The target is dihydrofolate reductase from ticks (Ixodoidea).

Target sequence: MCPGVQESLQFFAIAAMCQNRGIGVLNTLPWRLKKEMAYFSRITSEAAEGKSNAVVMGRNTWDSIPPKYKPLPGRVNVVVSRTLDKVPDGHHVARSFSDALSLIQPLVDGGQVDKTFVVGGAQVYREALADPRCTRVYLTEIDADFDCDVFFPELEPGQFQLVQEEGVPQEVQTEGDLTYRFNVYQRISSGSA

Starting antibody Fv, numbered sequentially along each chain: VH: QVQLVQSGAEVKKPGASVKVSCKASGYNFRVYELNWMRQAPGQGLEWMGWIRPNNGSTTYADKFQGRVTFTLDTSISTAYMELSRLRSDDTAVYYCARSLNTLFVWVWPLDIWGQGTLVTVSS VL: DVVMTQSPLSLPVTLGQPASISCRSSQSLDFVEGFTPLHWYLQKPGQSPQLLIYLADVRESGVPDRFSGSGSGTDFTLKISRVEAEDVGVYYCMQSLDDPYTFGQGTKLEIK

Predicted complex (target, then binder):
Amino acid sequence: MCPGVQESLQFFAIAAMCQNRGIGVLNTLPWRLKKEMAYFSRITSEAAEGKSNAVVMGRNTWDSIPPKYKPLPGRVNVVVSRTLDKVPDGHHVARSFSDALSLIQPLVDGGQVDKTFVVGGAQVYREALADPRCTRVYLTEIDADFDCDVFFPELEPGQFQLVQEEGVPQEVQTEGDLTYRFNVYQRISSGSA
Amino acid sequence: QVQLVQSGAEVKKPGASVKVSCKASGYNFRVYELNWMRQAPGQGLEWMGWIRPNNGSTTYADKFQGRVTFTLDTSISTAYMELSRLRSDDTAVYYCARSLNTLFVWVWPLDIWGQGTLVTVSS
Amino acid sequence: DVVMTQSPLSLPVTLGQPASISCRSSQSLDFVEGFTPLHWYLQKPGQSPQLLIYLADVRESGVPDRFSGSGSGTDFTLKISRVEAEDVGVYYCMQSLDDPYTFGQGTKLEIK
């Protein structure tokens, strides 16, 4: 069972966080960043020709999206929930994070799905970052503190390193009174330091 | 119940300042932006800016930059709008309203409004 | 600044009849994900504005289903399928895509 899943599926996480690693409060965002929203949409949507990306999210994240705007368009939505009954056709409910990856594997193997992104919330991020198949983290880092009740897990020193990715802006972004950067972290392979 | 309750009507002379309060109840004050609008008699609504109670940051519409200040007292869940160097055309009802925030890429309506505060500026 | 233009500015309506209000923006309000930050408010006589419709077509909780919104890009419509006496007031559209947030001029709905 495990070897087949390990060989072909790699996935990524994407989040925006403030300086205290906060990612949300009471299922809302404490900031409003239009360029960051556009960045999220572009990164999670751009896929190889003829394919779509998948997005994996927890139940609270799914419930936070207004009904008209879910499932997120152009992407295969996979919701991790023990209790959610069903989602629209072409999208999926998985009963665990492990089940979500197992569900996506044949879609990748069959050429339907290109990339897989974990998009929140905090519990799903923790499970994703603990899995060695999470090879990149797209992490928007906002130069401000906000009072939050959910947080992005720390990236273990020596497990991820900051990298440059073509098509990801490297300069500081400014919107209103906030500044931020689009950072990309690559998991360090077992043979490197 | 979610409410925004504003301070009472004020009469001011040109050149003075006014400070309007907006007290929130029934929700977590720190997680929503508070917006300020005004409505001159018989006229439409005009957005003045917002304050983020979470960390105190502000945005002011250019028209009011330099004359308006938004502040908070988080211990009593209250926001304040102060408008200085008042002119007769500042006569309006001033409203506070909160922004509805959702996760990720969503843009925010003003879902709950205060009752309004009439400010009259006359010689 | 994004200019919001409403039509008509005055709307006398017979009770029980439909009403339709147009809102046009000076630039597209389309945003990512098909998200359209265009909102509708009703200001009843002597009251503060109240949210009716957000994101062009999502009805706020507690708003009767006779209210509906539609549109994208630069052209938006609020419809009331059967006008009731409690619907009297001034209707505003608002965009929240760009600072400053801007409102239409308002449409005064009155019963004939």
């Amino acid at each position: 069972m495990c070897p087949g899943v390990q060989e072909s599926l790699q996935f990524f996480a994407i989040a925006a966080m403030c300086q205290n690693r906060g990612i949300g409060v009471l299922n809302t965002l404490p900031w409003r960043l239009k360029k960051e929203m556009a960045y999220f949409s572009r990164i999670t949507s751009e896929a190889a020709e003829g394919k779509s990306n998948a997005v994996v999210m927890g139940r609270n994240t799914w419930d936070s999206i207004p009904p008209k705007y879910k499932p997120l368009p152009g992407r295969v939505n996979v919701v991790v929930s023990r209790t959610l009954d069903k989602v629209p056709d072409g999208h999926h409910v998985a009963r665990s994070f492990s089940d979500a990856l197992s569900l996506i594997q044949p879609l990748v193997d069959g050429g339907q799905v290109d990339k897989t992104f974990v998009v929140g919330g905090a519990q799903v991020y923790r499970e994703a970052l603990a899995d060695p198949r999470c090879t990149r983290v797209y992490l928007t880092e906002i130069d401000a503190d906000f009072d939050c009740d959910v947080f992005f897990p720390e990236l273990e020193p020596g497990q991820f390193q900051l990298v440059q990715e073509e098509g990801v802006p490297q300069e500081v972004q400014t919107e209103g009174d906030l500044t931020y950067r689009f950072n990309v972290y690559q998991r360090i392979s077992s043979g490197s330091a | 119940q979610v409410q925004l309750v504003q301070s009472g009507a004020e009469v001011k002379k040109p050149g003075a300042s006014v400070k309007v309060s907006c007290k929130a109840s029934g929700y977590n004050f720190r997680v929503y932006e508070l917006n300020w609008m005004r409505q001159a008699p018989g006229q439409g609504l005009e957005w003045m800016g917002w304050i983020r109670p979470n960390n105190g940051s502000t945005t002011y519409a250019d028209k009011f930059q330099g004359r308006v200040t938004f502040t908070l007292d988080t211990s009593i869940s209250t926001a304040y709008m102060e408008l200085s160097r008042l002119r007769s055309d500042d006569t309006a009802v001033y409203y506070c309203a909160r922004s509805l925030n959702t996760l990720f890429v969503w843009v925010w309506p003003l879902d709950i409004w205060g009752q309004g505060t009439l400010v009259t500026v006359s010689s | 600044d994004v200019v919001m233009t409403q039509s008509p500015l005055s709307l006398p309506v017979t009770l029980g009849q439909p009403a339709s209000i147009s809102c046009r923006s000076s630039q597209s309000l389309d945003f990512v994900e098909g998200f359209t930050p265009l909102h509708w408010y009703l200001q009843k006589p002597g009251q503060s504005p109240q949210l009716l419709i957000y994101l062009a077509d999502v009805r706020e909780s507690g708003v009767p289903d006779r209210f509906s919104g539609s549109g994208s890009g630069t052209d938006f419509t609020l419809k009331i399928s059967r006008v009731e006496a409690e619907d009297v007031g001034v209707y505003y559209c608002m965009q929240s895509l760009d600072d400053p947030y801007t409102f239409g001029q308002g449409t005064k709905l009155e019963i004939k």

All structures and binding outcomes here are computed by a structure prediction model, not measured in the lab.

## Round 1: Four heavy-chain edits

What does heavy-chain N28→T + R30→T + N54→Q + V105→I do to the starting design, our first baseline?

Prediction: The modelled interface deteriorates sharply, and the edits are dropped. Heavy-chain R30 formed a salt bridge with target D147, which neutral threonine cannot replace. Heavy-chain N54 lay against target F146 and hydrogen-bonded to the D147 backbone, while the longer glutamine meets target V25 and T28 instead. Heavy-chain position 28 loses target L26, and position 105 stays peripheral. Letting go of target F146 and D147 may be costly, but no single edit can be blamed.

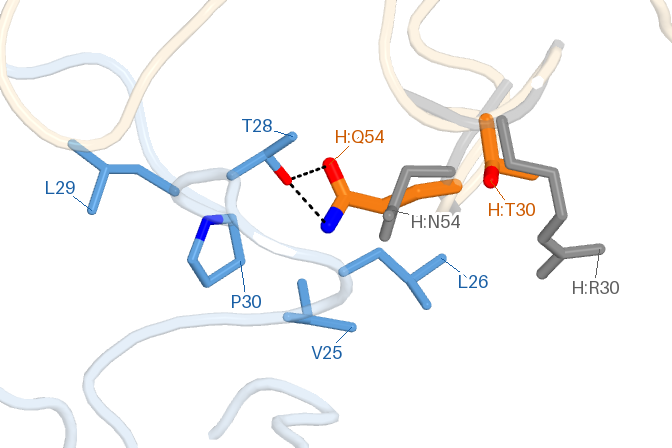
Heavy-chain N54→Q and R30→T near target V25, L26 and T28, with the old binder laid onto the new pose (old side chains gray, new ones orange, target blue). Throughout, dashed lines are the polar contacts of just the one model drawn; a bond that most other predictions lack is treated as absent in the text.

## Round 2: Methionine in CDR-L1

How does light-chain V32→M fare?

Prediction: It is strongly disfavored by the calculation, so valine stays. Both side chains rest on M37, A38 and S41 of a target helix, so local contacts do not explain the result. Farther away, heavy-chain R52 and N54 lose their packing against target F146, suggesting that the longer side chain disturbs the wider fit.

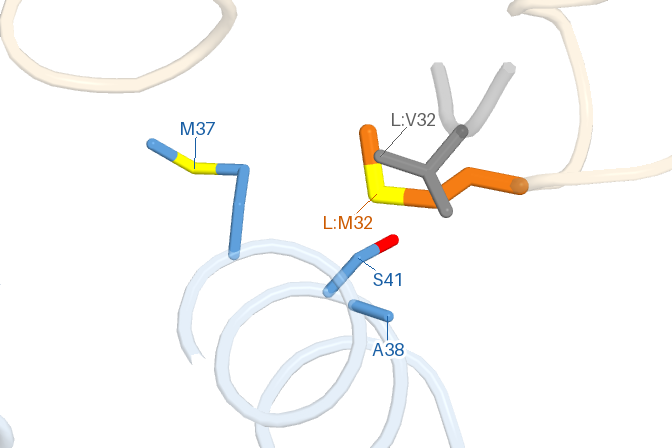
Light-chain V32→M beside target M37, A38 and S41.

## Round 3: Histidine in CDR-L1

What about the next position along, with light-chain E33→H?

Prediction: This variant is predicted to bind worse and is set aside. Glutamate made a hydrogen bond to target S41 and a salt bridge to target R75. Histidine, usually uncharged, only leans against S41, and the lost polar interactions probably account for the decline.

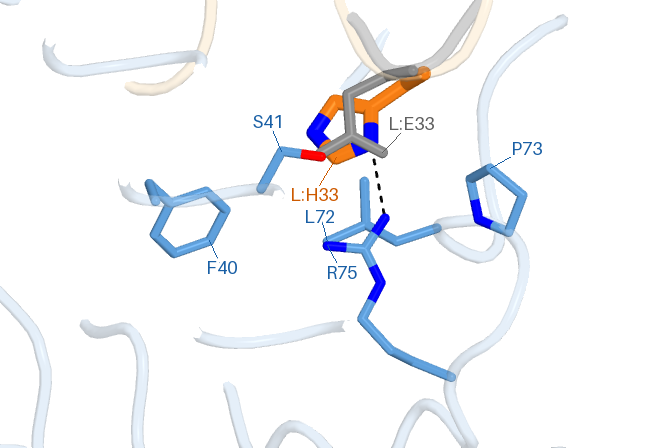
Light-chain E33→H with target S41, P73 and R75.

## Round 4: Asparagine in CDR-H2

Does heavy-chain T58→N make a difference?

Prediction: Predicted binding is essentially unchanged, and the baseline stands. Either residue only grazes target D177, so this swap between small polar side chains seems to have little to act on.

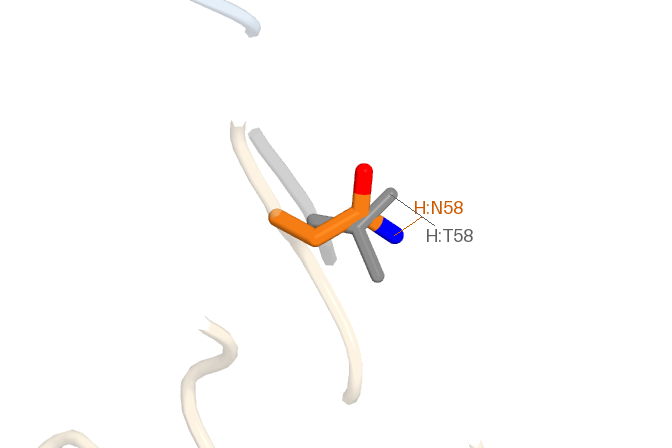
Heavy-chain T58→N, with no target residue near enough to draw.

## Round 5: Leucine in CDR-L1

What happens with light-chain E33→L?

Prediction: Predicted binding is greatly reduced, and the edit is discarded. The model cannot place this variant reliably, so its contacts are unknown. Leucine's side chain can neither hydrogen-bond to target S41 nor pair with target R75, which, alongside the histidine result, suggests that this spot prefers a negative charge.

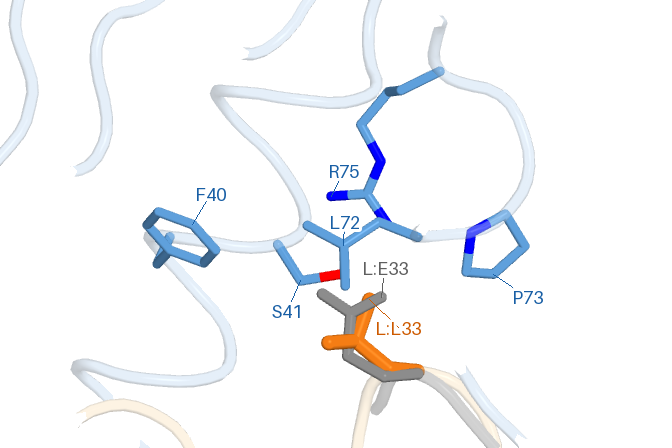
Light-chain E33→L with target F40, S41 and R75.

## Round 6: Edits on both chains

How does the model respond to heavy-chain V31→F + light-chain F31→M + light-chain D99→E?

Prediction: The combination is predicted to diminish binding and is not kept. Heavy-chain V31 sat against target L26, but the bulkier phenylalanine merely brushes it. Light-chain F31 covered target K34 and M37, which methionine hardly reaches. Light-chain E99 keeps the charge of D99 yet loses its salt bridge to target R32. Any of these losses could contribute.

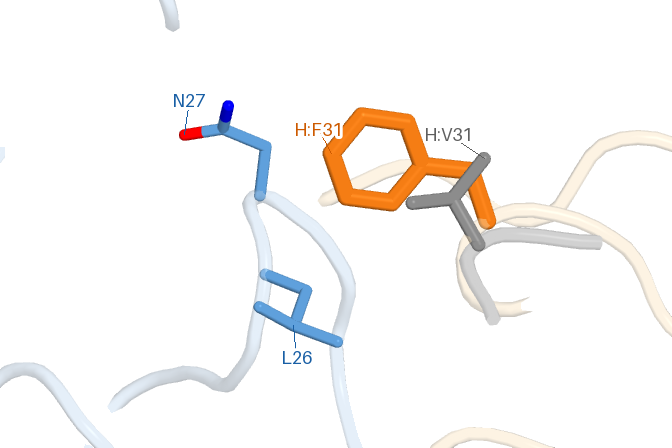
Heavy-chain V31→F near target L26 and N27, with the old binder laid onto the new pose.

## Round 7: Threonine in CDR-H2

What does heavy-chain N54→T do on its own?

Prediction: The calculation disfavors it, so asparagine remains. Threonine touches target V25, giving up the packing on target F146 and D147 and the hydrogen bond to the D147 backbone. The salt bridge from heavy-chain R30 also disappears. Glutamine left the same loop in round 1, so asparagine's particular length and shape appear to suit it.

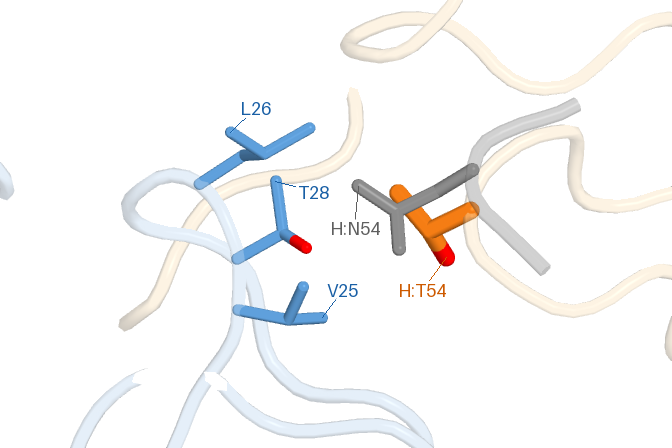
Heavy-chain N54→T near target V25, L26 and T28, with the old binder laid onto the new pose.

## Round 8: Edits in three loops

Where does heavy-chain R30→K + heavy-chain S57→G + light-chain G34→N lead?

Prediction: The modelled interface improves, and all three edits enter the baseline. Heavy-chain K30 preserves the positive charge and the salt bridge to target D147. Heavy-chain G57 gives up serine's hydrogen bond to target D177, while light-chain N34 only skims target Y69 and P73. These contacts do not explain the gain, and no edit can be credited alone.

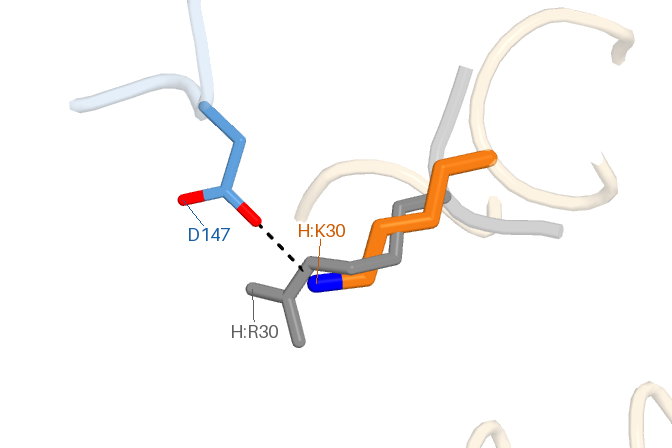
Heavy-chain R30→K beside target D147.

## Round 9: An isomer in CDR-H3

Does moving a side-chain branch, as in heavy-chain L103→I, matter?

Prediction: The variant is predicted to bind about as well as the baseline, which keeps its leucine. Leucine contacts target N27, T28, T61 and S64, whereas isoleucine settles on target L29. Nearby, heavy-chain L100 picks up target T28, and heavy-chain N101 gains a backbone-to-backbone hydrogen bond with target L29, perhaps offsetting the losses.

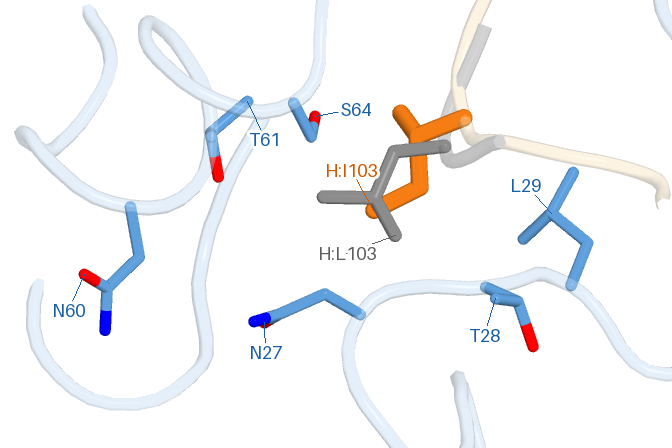
Heavy-chain L103→I among target N27, T28, L29, T61 and S64.

## Round 10: Proline in CDR-L2

What is the effect of light-chain V58→P?

Prediction: Predicted binding is reduced, and valine is retained. Proline actually makes fuller contact with target K68 than valine did, so packing does not explain the outcome. Its ring restricts the backbone and removes an amide hydrogen, which may not suit this loop.

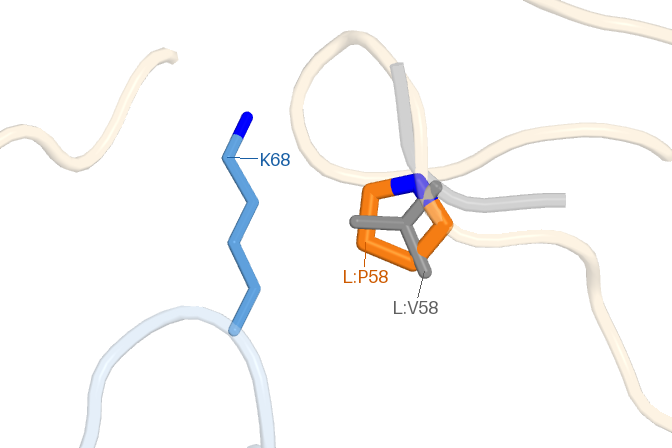
Light-chain V58→P beside target K68.

## Round 11: Across the heavy-chain loops

How does heavy-chain E33→Q + N55→H + F104→D + W106→Q compare with the baseline?

Prediction: It is predicted to bind far worse and is dropped. No reliable pose emerges, so only the old contacts offer clues. Heavy-chain E33 paired with target R32, and heavy-chain N55 hydrogen-bonded to the backbone of target D145. Heavy-chain F104 nestled among target F40, T61, I65 and L72, while heavy-chain W106 lay on target K34 and M37. A charged aspartate in phenylalanine's largely nonpolar site is a plausible problem, though it is not tested alone.

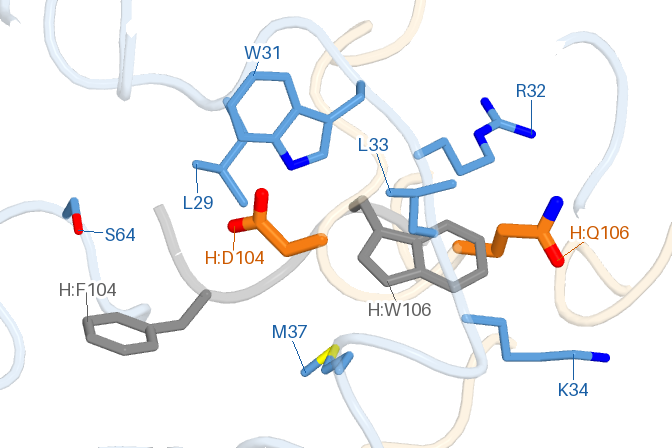
Heavy-chain F104→D and W106→Q near target L29, K34 and M37, with the variant laid onto the earlier design's pose.

## Round 12: Charges and rings

What comes of heavy-chain R52→Y + heavy-chain N101→Q + light-chain F35→K?

Prediction: The modelled interface deteriorates, leaving the baseline in place. Heavy-chain R52 engaged target F146, the P30 backbone and, through a salt bridge, D177. Tyrosine trades these for a hydrogen bond to target T28. Heavy-chain Q101 gains a hydrogen bond to the backbone of target W31, but light-chain K35 loses phenylalanine's contact with target M37 and Y69. The whole binder also shifts, making the causes hard to separate.

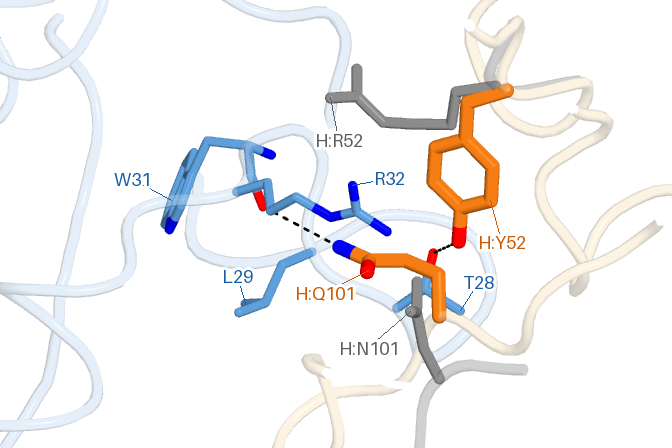
Heavy-chain R52→Y and N101→Q near target T28, W31 and R32, with the old binder laid onto the new pose.

## Round 13: Aspartate in CDR-L1

How does light-chain E33→D turn out?

Prediction: The edit is predicted to boost binding and joins the baseline. Aspartate retains the hydrogen bond to target S41 and the salt bridge to target R75, while its packing moves from target M37 and S41 to P73. Light-chain F31 also gains contact with target A38. Together with the histidine and leucine results, this suggests that the charge matters and that a shorter side chain delivers it with a closer fit.

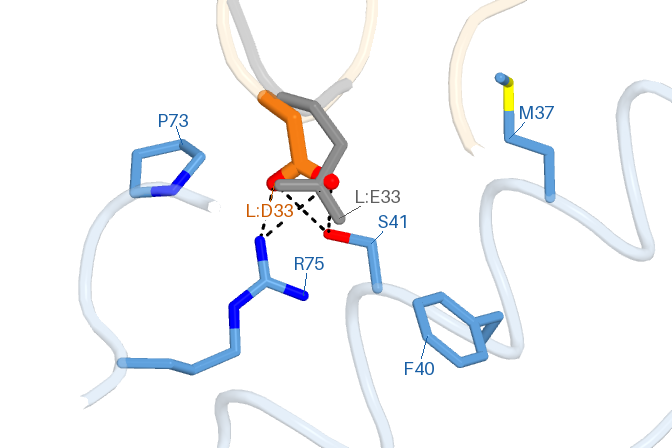
Light-chain E33→D with target S41, P73 and R75.

## Round 14: CDR-H3 and CDR-L1 together

What follows from heavy-chain T102→P + heavy-chain W106→Y + heavy-chain V107→R + light-chain F35→Q?

Prediction: The set is favored by the calculation and becomes the baseline. Heavy-chain Y106 keeps tryptophan's contacts with target R32, L33, K34 and M37, light-chain Q35 still meets target Y69, and heavy-chain position 102 remains marginal. Unlike valine, heavy-chain R107 lies against target R32. Arginines can stack, but their like charges also repel, so the contacts give no clear explanation, and the gain belongs to the set.

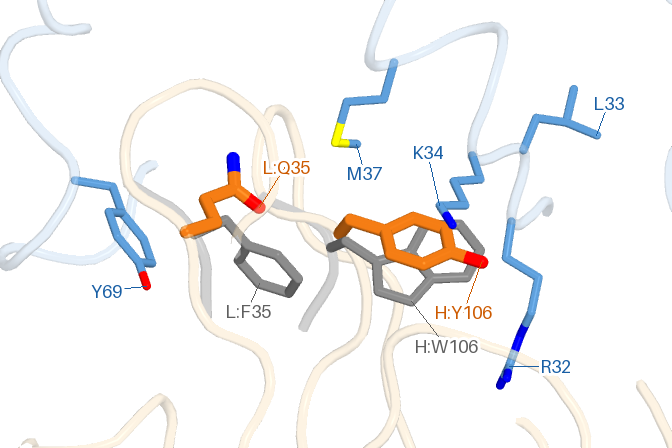
Heavy-chain W106→Y and light-chain F35→Q with target R32, L33, K34, M37 and Y69.

## What this target wants

The best design is the one from round 14, which also carries the edits of rounds 8 and 13. It has a confidently modelled interface and is predicted to bind far better than the start.

Final sequence: VH: QVQLVQSGAEVKKPGASVKVSCKASGYNFKVYELNWMRQAPGQGLEWMGWIRPNNGGTTYADKFQGRVTFTLDTSISTAYMELSRLRSDDTAVYYCARSLNPLFVYRWPLDIWGQGTLVTVSS VL: DVVMTQSPLSLPVTLGQPASISCRSSQSLDFVDNQTPLHWYLQKPGQSPQLLIYLADVRESGVPDRFSGSGSGTDFTLKISRVEAEDVGVYYCMQSLDDPYTFGQGTKLEIK

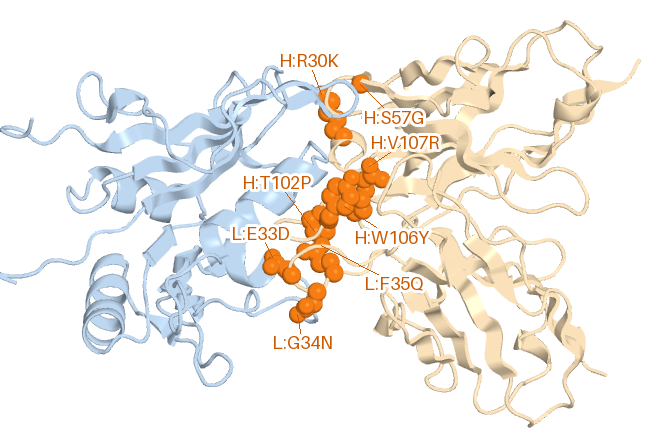
The whole final complex, with the target pale blue, the binder pale orange and side chains that differ from the start as orange spheres.

The predictions most clearly favor an acid at light-chain 33, facing target S41 and R75, with aspartate ahead of glutamate and both ahead of histidine or leucine. Single edits also favor asparagine over threonine at heavy-chain 54, valine over methionine at light-chain 32, and valine over proline at light-chain 58.

Other preferences rest on modelled contacts and grouped edits, so they are less certain. They point to positive side chains at heavy-chain 30 and 52 for target D147 and D177, and acids at heavy-chain 33 and light-chain 98 for target R32 and K34. Aromatic rings appear to suit heavy-chain 104, in the nonpolar site by target F40, as well as heavy-chain 106 and light-chain 31, against target K34 and M37. Heavy-chain 58 and 103 each tolerate a conservative swap.

Overall, the calculation tends to disfavor designs that break these charge pairs, strip out those rings or loosen the hold on the target's D145–D147 loop.